The starting design was an antibody Fv set against YwqN, an NAD(P)H-dependent FMN-containing oxidoreductase from Bacteroidota. Its heavy chain made most of the contacts, while its light chain rested by a basic loop. All structures and binding effects described here came from computation rather than measurement.

Target: MSNSVIIVGSSRKNGNTARIAETIAKQYKMDVIDLSDYQFSYYDYENKNKTDDFLPLMKQIIKKYDTLLFATPIYWYNMSGIMKVFFDRFSDLIRIEKDLGRQLRQKKMAVISNSHDLEKDLDYNFYIPFQKSAAYLGIQYLGNKHINADDPKELNDIELAFL

Starting design: VH: EVKLLESGGGLVKPGGSLKLSCTASGIDLYMAAASWVRQIPEKRLEWVASIRITDAKHYPDSVAGRFTISRDNVRNILYLQMSSLRSEDTALYYCARGRKLKYWGQGTLVTVSS VL: DIVMTQAAFSNPVTLGTSASISCRSTKSVDIDDPDDDLYWYLQKPGQSPQLLIYQISNRASGVPNRFSSSGSGTDFTLRISRVEAEDVGVYYCAQRLNNSYTFGGGTKLEIK

Modelled complex:
């Protein structure tokens, strides 16, 4: 039995992604980590921010969980700003904490997206950065699920085929 | 189920010391920020200490130098070491978890009186 | 030094009607700054505080949609539509700036 976590990177003014994550967490008995609960900043080529919350948080995520679900709204065809900063900071795992970064190998990941768009109308290029990041880090990409935040039926019973 | 349980409160004379404990179950304290917040009976809430996942510690001026927050990550316990206690420190002391203070305990009463 | 101001009492309300609770900060809240945030908490009689709202307007998990919050700058309002008996308690706003929290004095919601 793998331990799983949903990592939420949502708009500071919009709680839909967090609500979707809580629904999934209840249905599948997963932990939830909301990135807005942590203080970390943009990737710094001089590593001036290596003592912020990013590395301790990643160390605990890697220690506790085998499966990582990234939950993000779609803004301008891309992940949220906080999710993007989080992924950019994976450079710390390549440059500074290499042994920690190697522990991502053989882990699993998936993406949960939400917007006002229906899944059938979605530009699936949205997921390519996640897929490429997974491949580069040696993480098994399980799949993705899009939720239309305007449809109450999609919010009440979320089926994740890749699990 | 997440539960936070404070203990270690009691009656103490001005100038004395107490150490409060907060035991957590159903959630790991070290995975997020944790805080102590006090409430003067039937009055306002006042934040008194926080510790981040980095172990960085923060205090308001009213308690800085007198209170020390710490935690035992293995036992999942948050502590507040209070020293040089004053009558204005009399309050119900809550532990809280997360930057949003999402989870709260039931509080432990500290009374500083002659 | 941030000061959060709330009236000590709301206007008494009849069950099923609306209530509003105001909060004012001496320091403008910049929600786009990750180090600046605004919260609302409810403390029911005999209970510890519970989180209602974060980031000015986001409802916490499990909070009914009859709770809403709005505001910007220094002025914020929590609104409760269709007040229920379980809504009785003291409502606190709070601002977190960097790693420090400041709470308002609390507003007691009373039923007629």
């Amino acid at each position: 039995m793998s331990n799983s976590v949903i990592i939420v990177g949502s708009s500071r003014k919009n709680g839909n992604t967090a609500r979707i994550a809580e629904t999934i967490a209840k249905q599948y008995k997963m932990d939830v980590i909301d990135l807005s609960d942590y203080q970390f900043s943009y990737y710094d080529y001089e590593n001036k921010n290596k003592t912020d919350d990013f590395l301790p948080l990643m160390k605990q995520i890697i220690k506790k969980y085998d499966t990582l679900l990234f939950a993000t709204p779609i803004y301008w065809y891309n992940m949220s700003g906080i999710m993007k900063v989080f992924f950019d900071r994976f450079s710390d795992l390549i440059r500074i904490e290499k042994d920690l970064g190697r522990q991502l190998r053989q882990k699993k990941m998936a993406v949960i997206s939400n917007s006002h768009d229906l899944e059938k109308d979605l530009d699936y290029n949205f997921y390519i950065p996640f897929q490429k990041s997974a491949a580069y880090l040696g993480i098994q990409y399980l799949g993705n699920k899009h939720i239309n935040a305007d449809d109450p039926k999609e919010l009440n019973d979320i089926e994740l085929a890749f699990l | 189920e997440v539960k936070l349980l404070e203990s270690g409160g009691g009656l103490v004379k001005p100038g004395g010391s107490l150490k409060l404990s907060c035991t957590a179950s159903g959630i790991d304290l070290y995975m997020a920020a944790a805080s102590w917040v006090r409430q003067i009976p039937e009055k306002r809430l006042e934040w008194v200490a926080s510790i981040r996942i980095t172990d960085a510690k923060h205090y308001p001026d009213s308690v800085a130098g007198r209170f020390t927050i710490s935690r035992d990550n293995v036992r999942n316990i948050l502590y507040l070491q209070m020293s040089s206690l004053r009558s204005e420190d009399t309050a119900l002391y809550y532990c809280a978890r997360g930057r949003k203070l999402k989870y709260w305990g039931q509080g432990t009463l500290v009374t500083v009186s002659s | 030094d941030i000061v959060m101001t709330q009236a000590a009492f709301s206007n008494p309300v009849t069950l099923g009607t609306s209530a509003s609770i105001s909060c004012r900060s001496t320091k403008s809240v910049d929600i786009d700054d990750p180090d600046d945030d605004l919260y609302w908490y409810l403390q029911k009689p005999g209970q510890s505080p519970q989180l209602l709202i974060y980031q000015i307007s986001n409802r916490a998990s499990g909070v009914p949609n009859r709770f809403s919050s709005s505001g910007s700058g220094t002025d914020f309002t929590l609104r409760i539509s269709r007040v229920e008996a379980e809504d009785v308690g003291v409502y606190y706003c709070a601002q977190r700036l960097n790693n420090s929290y400041t709470f308002g004095g609390g507003t007691k919601l009373e039923i007629k």

Residues are numbered sequentially along each chain, without an antibody scheme. Heavy I53 nestled against target Y38, D53, P56 and L57, and heavy M31 and R99 hydrogen-bonded to target Y38. Salt bridges joined heavy R52 to target D53, heavy K100 to target D34 and D37, heavy K102 to target E22, and heavy D28 to target K64. Light I31, Q55 and N58 met the loop carrying target R12 and K13.

The first step, heavy R52K, was predicted to destabilize the complex severely. In CDR-H2, the arginine had lain against target Q39 and hydrogen-bonded to it while pairing with target D53. The lysine variant could not be placed reliably. Lysine keeps the charge, so the arginine's longer reach and flat, multi-donor tip probably mattered.

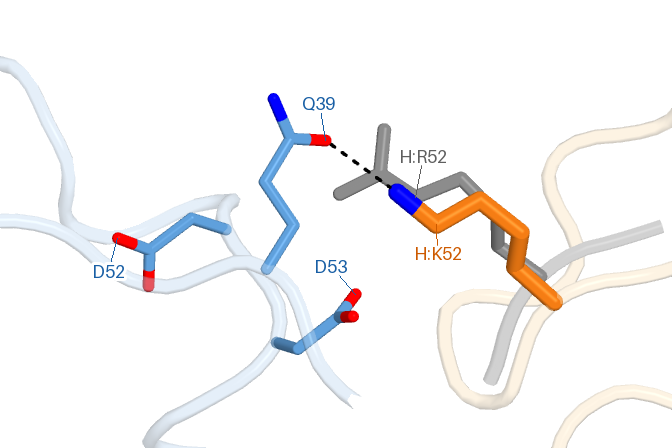
Heavy R52K beside target Q39, D52 and D53, with the old side chain gray, the new one orange and the target's residues blue. Throughout, dashed lines are the polar contacts of just the one model drawn; the text counts only contacts that most of the models share.

In the heavy T54H variant, the modelled bond with the target was far weaker than in the working design, still the starting sequence. This CDR-H2 threonine had rested on target D52 and D53. Histidine gave no dependable binding geometry, perhaps because its rigid ring was too bulky so close to that loop.

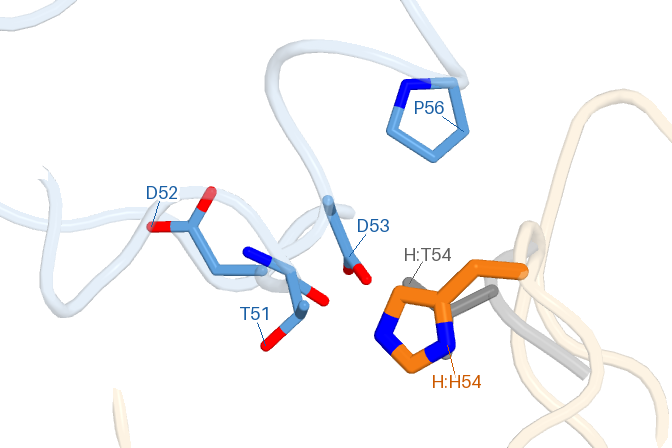
Heavy T54H near target T51, D52, D53 and P56.

Swapping in heavy G98T made a stronger predicted binder, and it became the working design. The CDR-H3 glycine had made no lasting contact, and threonine only grazed target D37. That hardly explains the gain, though a branched residue may have steadied the loop just ahead of heavy R99 and K100.

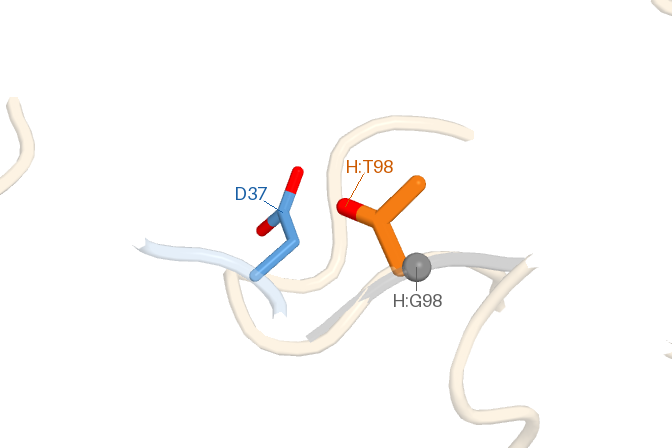
Heavy G98T beside target D37.

Heavy T54H was then tried on this new background, where it greatly destabilized the predicted complex. Threonine's fit against target D52 and D53 again gave way to an uncertain arrangement, which suggested a problem with histidine itself at this site.

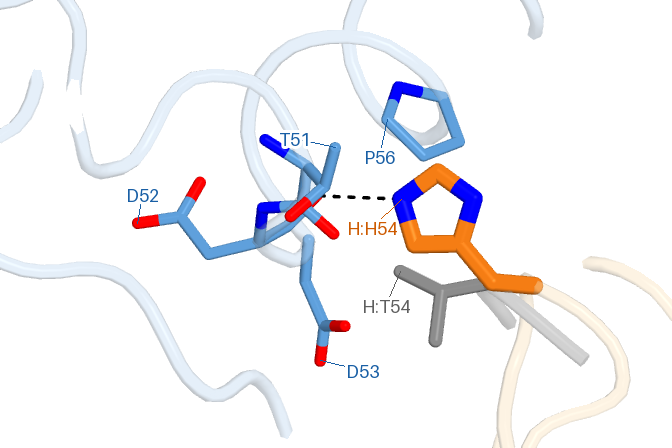
Heavy T54H with target T51, D52, D53 and P56.

With heavy M31N + heavy R99V + light N99G, computed binding was far weaker than in the working design. Heavy M31 in CDR-H1 had leaned on target I33, Q60 and K64, and heavy R99 in CDR-H3 on target D37 and Q39, with both hydrogen-bonding to target Y38. Light N99 in CDR-L3 had merely brushed target Q39. No trustworthy pose emerged. Shortening two long, well-engaged side chains was a plausible cause, but the changes could not be judged separately.

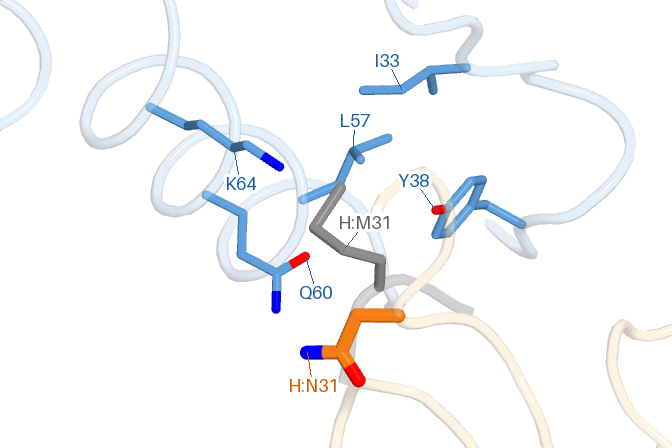
Heavy M31N among target I33, Y38, L57, Q60 and K64.

Heavy M31I alone left an about equally good predicted binder and was not kept. Isoleucine preserved the backbone hydrogen bond to target Y38 and the contact with target I33, but traded target Q60 and K64 for Y65. Heavy D28 meanwhile settled against target K64. Another hydrophobic side chain could apparently do methionine's job.

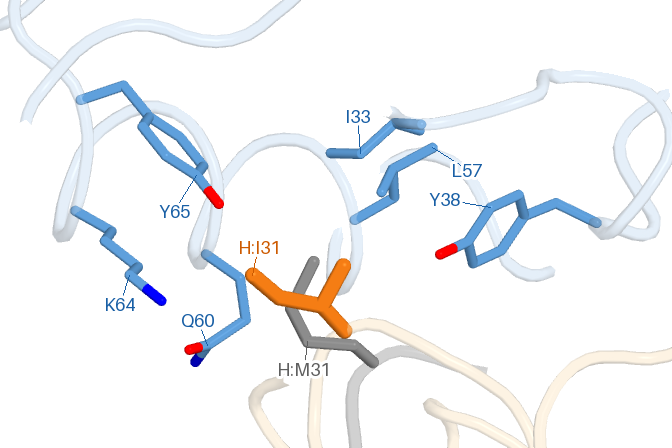
Heavy M31I among target I33, Y38, L57, Q60, K64 and Y65.

Heavy T54S stabilized the modelled complex and joined the working design. Where threonine had simply rested on target D52 and D53, serine hydrogen-bonded to D53 and stayed close against it. Shedding the methyl group may have let the hydroxyl find a better angle. Elsewhere, heavy R52 drew up against target D53 and light D32 formed a salt bridge with target K13, although light R96 came near the similarly charged target R12.

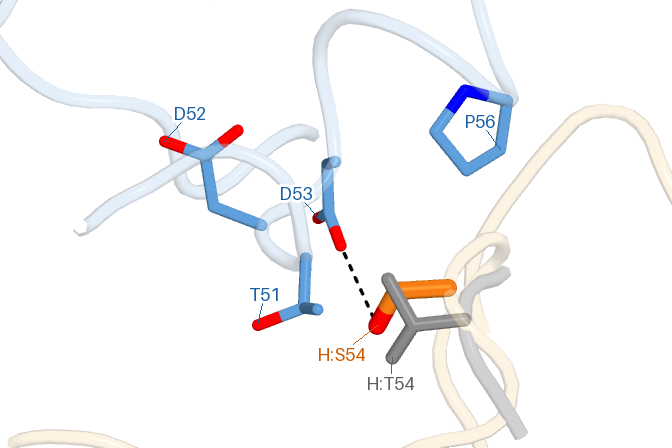
Heavy T54S near target T51, D52, D53 and P56.

In the heavy D55G variant, predicted binding was about as strong as before, so the aspartate stayed. Neither residue at this CDR-H2 position held a steady contact with the target. Heavy S54 lost its snug fit against target D53, at no evident cost.

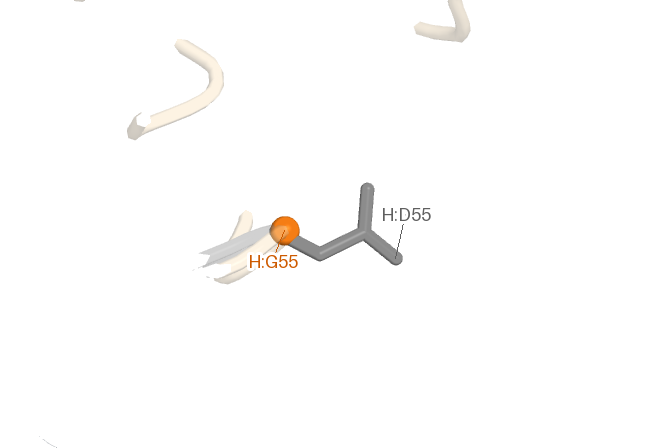
Heavy D55G, with no target residue close enough to be drawn.

Swapping in light S61A gave a comparable predicted binder and was not carried forward. The CDR-L2 serine had skimmed target E22, and alanine sat more firmly against it. A methyl group probably had little to gain from a charged helix residue.

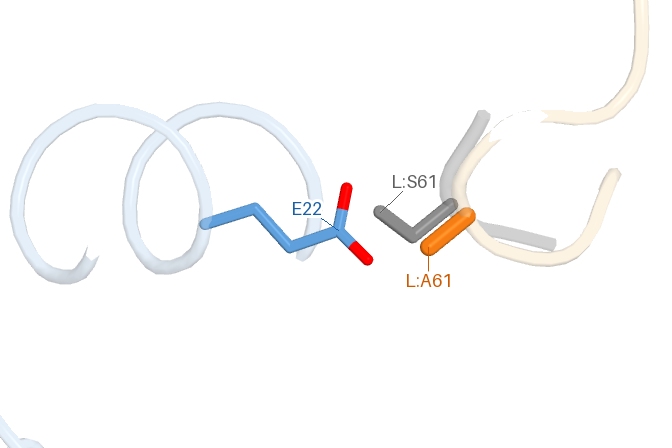
Light S61A beside target E22.

Heavy K100R left the computed stability essentially unchanged, and lysine was retained. Both side chains formed salt bridges from CDR-H3 to target D34 and D37, with arginine exchanging close packing on D37 for a hydrogen bond to target S36. This acidic patch seemed to accept positive charge in either shape.

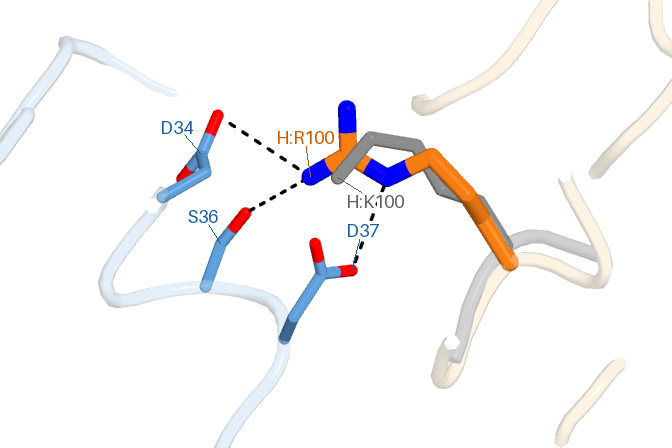
Heavy K100R with target D34, S36 and D37.

With heavy R52T + heavy K102D + light N58G, the predicted bond was far weaker than in the working design. Threonine at heavy 52 gave up the hydrogen bond to target Q39 and the salt bridge to target D53, which it now scarcely reached. Heavy K102 in CDR-H3 had by then only grazed target E22, and light N58 in CDR-L2 the loop from target S11 to G15. Neither replacement held a contact.

Heavy K100 also lost target D34, and heavy S54 loosened against target D53. New contacts from heavy R99 to target Y38 and from light P34 to target R12 did not compensate. Given the lysine result, losing heavy R52 was the likeliest culprit, though this step did not isolate it.

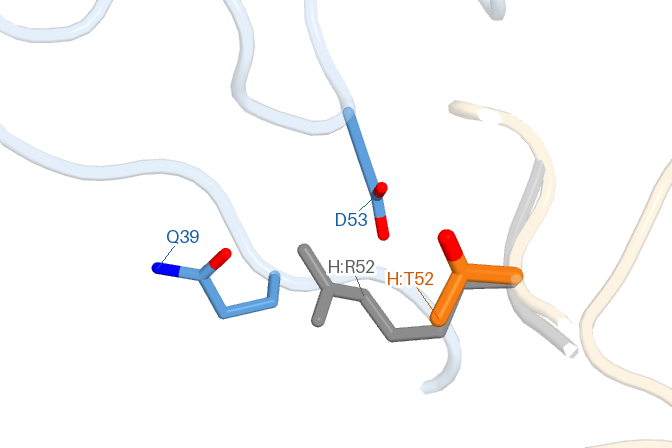
Heavy R52T near target Q39 and D53.

Swapping in heavy S54P produced a much poorer predicted binder. Serine had hydrogen-bonded to target D53, whereas the proline variant had no convincing placement. Proline has no hydrogen-bond donor and constrains the backbone, and either property could have upset CDR-H2.

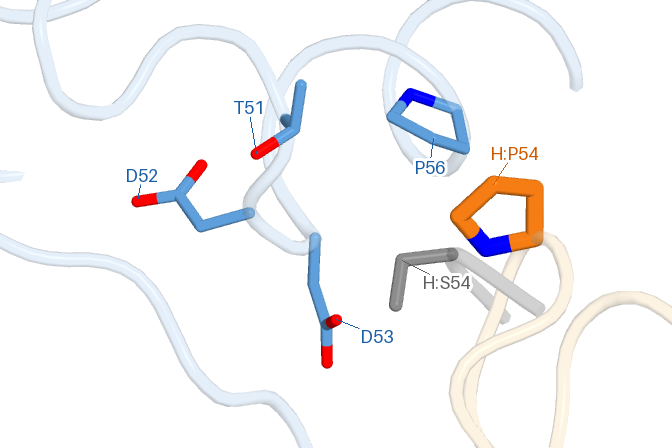
Heavy S54P near target T51, D52, D53 and P56.

Light D37S left the modelled complex about as stable and was not adopted. The CDR-L1 aspartate had formed a salt bridge with target R12, while serine made no steady contact. Light D32 also lost its bridge to target K13. These losses may have been offset as light R96 moved clear of target R12, heavy K100 hydrogen-bonded to target S36, and light N58 settled on target N14.

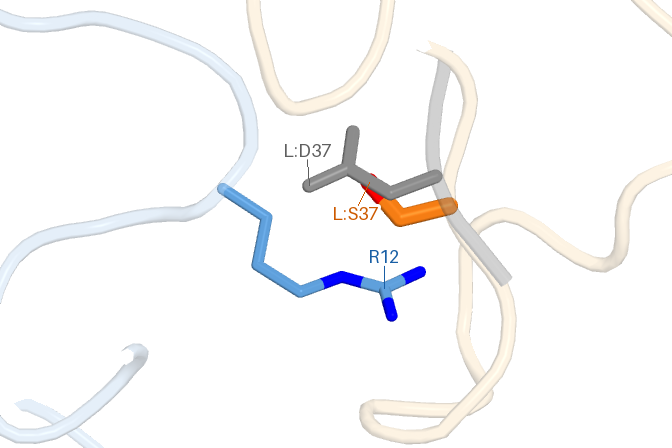
Light D37S beside target R12.

In the heavy S54N + heavy K102E + light L97D variant, predicted binding was stronger than in the working design, and all three changes were kept. Asparagine exchanged serine's contacts with target D53 for a hydrogen bond to the backbone of target T51 and packing on target D52. Heavy E102 lost the lysine's faint touch on target E22, and CDR-L3 position 97 had no steady contact before or after.

Heavy R99 and light N98 gained hydrogen bonds to target Q39, while heavy R52 eased away from close packing on target D53 and heavy K100 lost its bridge to target D34. The new hydrogen bonds may have helped, but no single change could be credited.

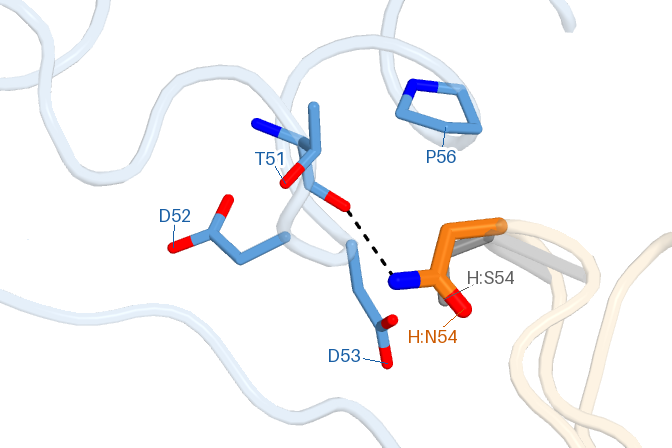
Heavy S54N near target T51, D52, D53 and P56.

That variant was the best overall, with a confidently modelled interface and far better predicted binding than the start. It carried heavy T54N + heavy G98T + heavy K102E + light L97D.

Final design: VH: EVKLLESGGGLVKPGGSLKLSCTASGIDLYMAAASWVRQIPEKRLEWVASIRINDAKHYPDSVAGRFTISRDNVRNILYLQMSSLRSEDTALYYCARTRKLEYWGQGTLVTVSS VL: DIVMTQAAFSNPVTLGTSASISCRSTKSVDIDDPDDDLYWYLQKPGQSPQLLIYQISNRASGVPNRFSSSGSGTDFTLRISRVEAEDVGVYYCAQRDNNSYTFGGGTKLEIK

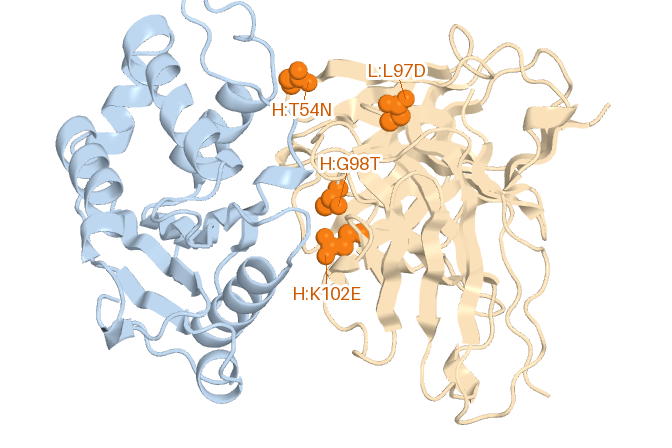
The whole final complex, with the target pale blue, the binder pale orange and side chains that differ from the start as orange spheres.

For this target, the predictions favored an interface centered on its Y38, Q39 and D53. They favored arginine at heavy 52 to span target Q39 and D53, and a compact polar residue at heavy 54, either serine or, alongside other changes, asparagine. Threonine beat glycine at heavy 98, methionine or isoleucine suited heavy 31, and lysine or arginine suited heavy 100 facing target D37. Heavy I53 and R99 remained central contacts, though neither was varied alone.

The light chain supplied hydrogen bonds to target R12 and Q39, while the changes tried at light 37, light 61 and heavy 55 made little predicted difference. The predictions argued against histidine or proline at heavy 54, against replacing heavy R52 even with lysine, and against the combined change that shortened heavy M31, heavy R99 and light N99.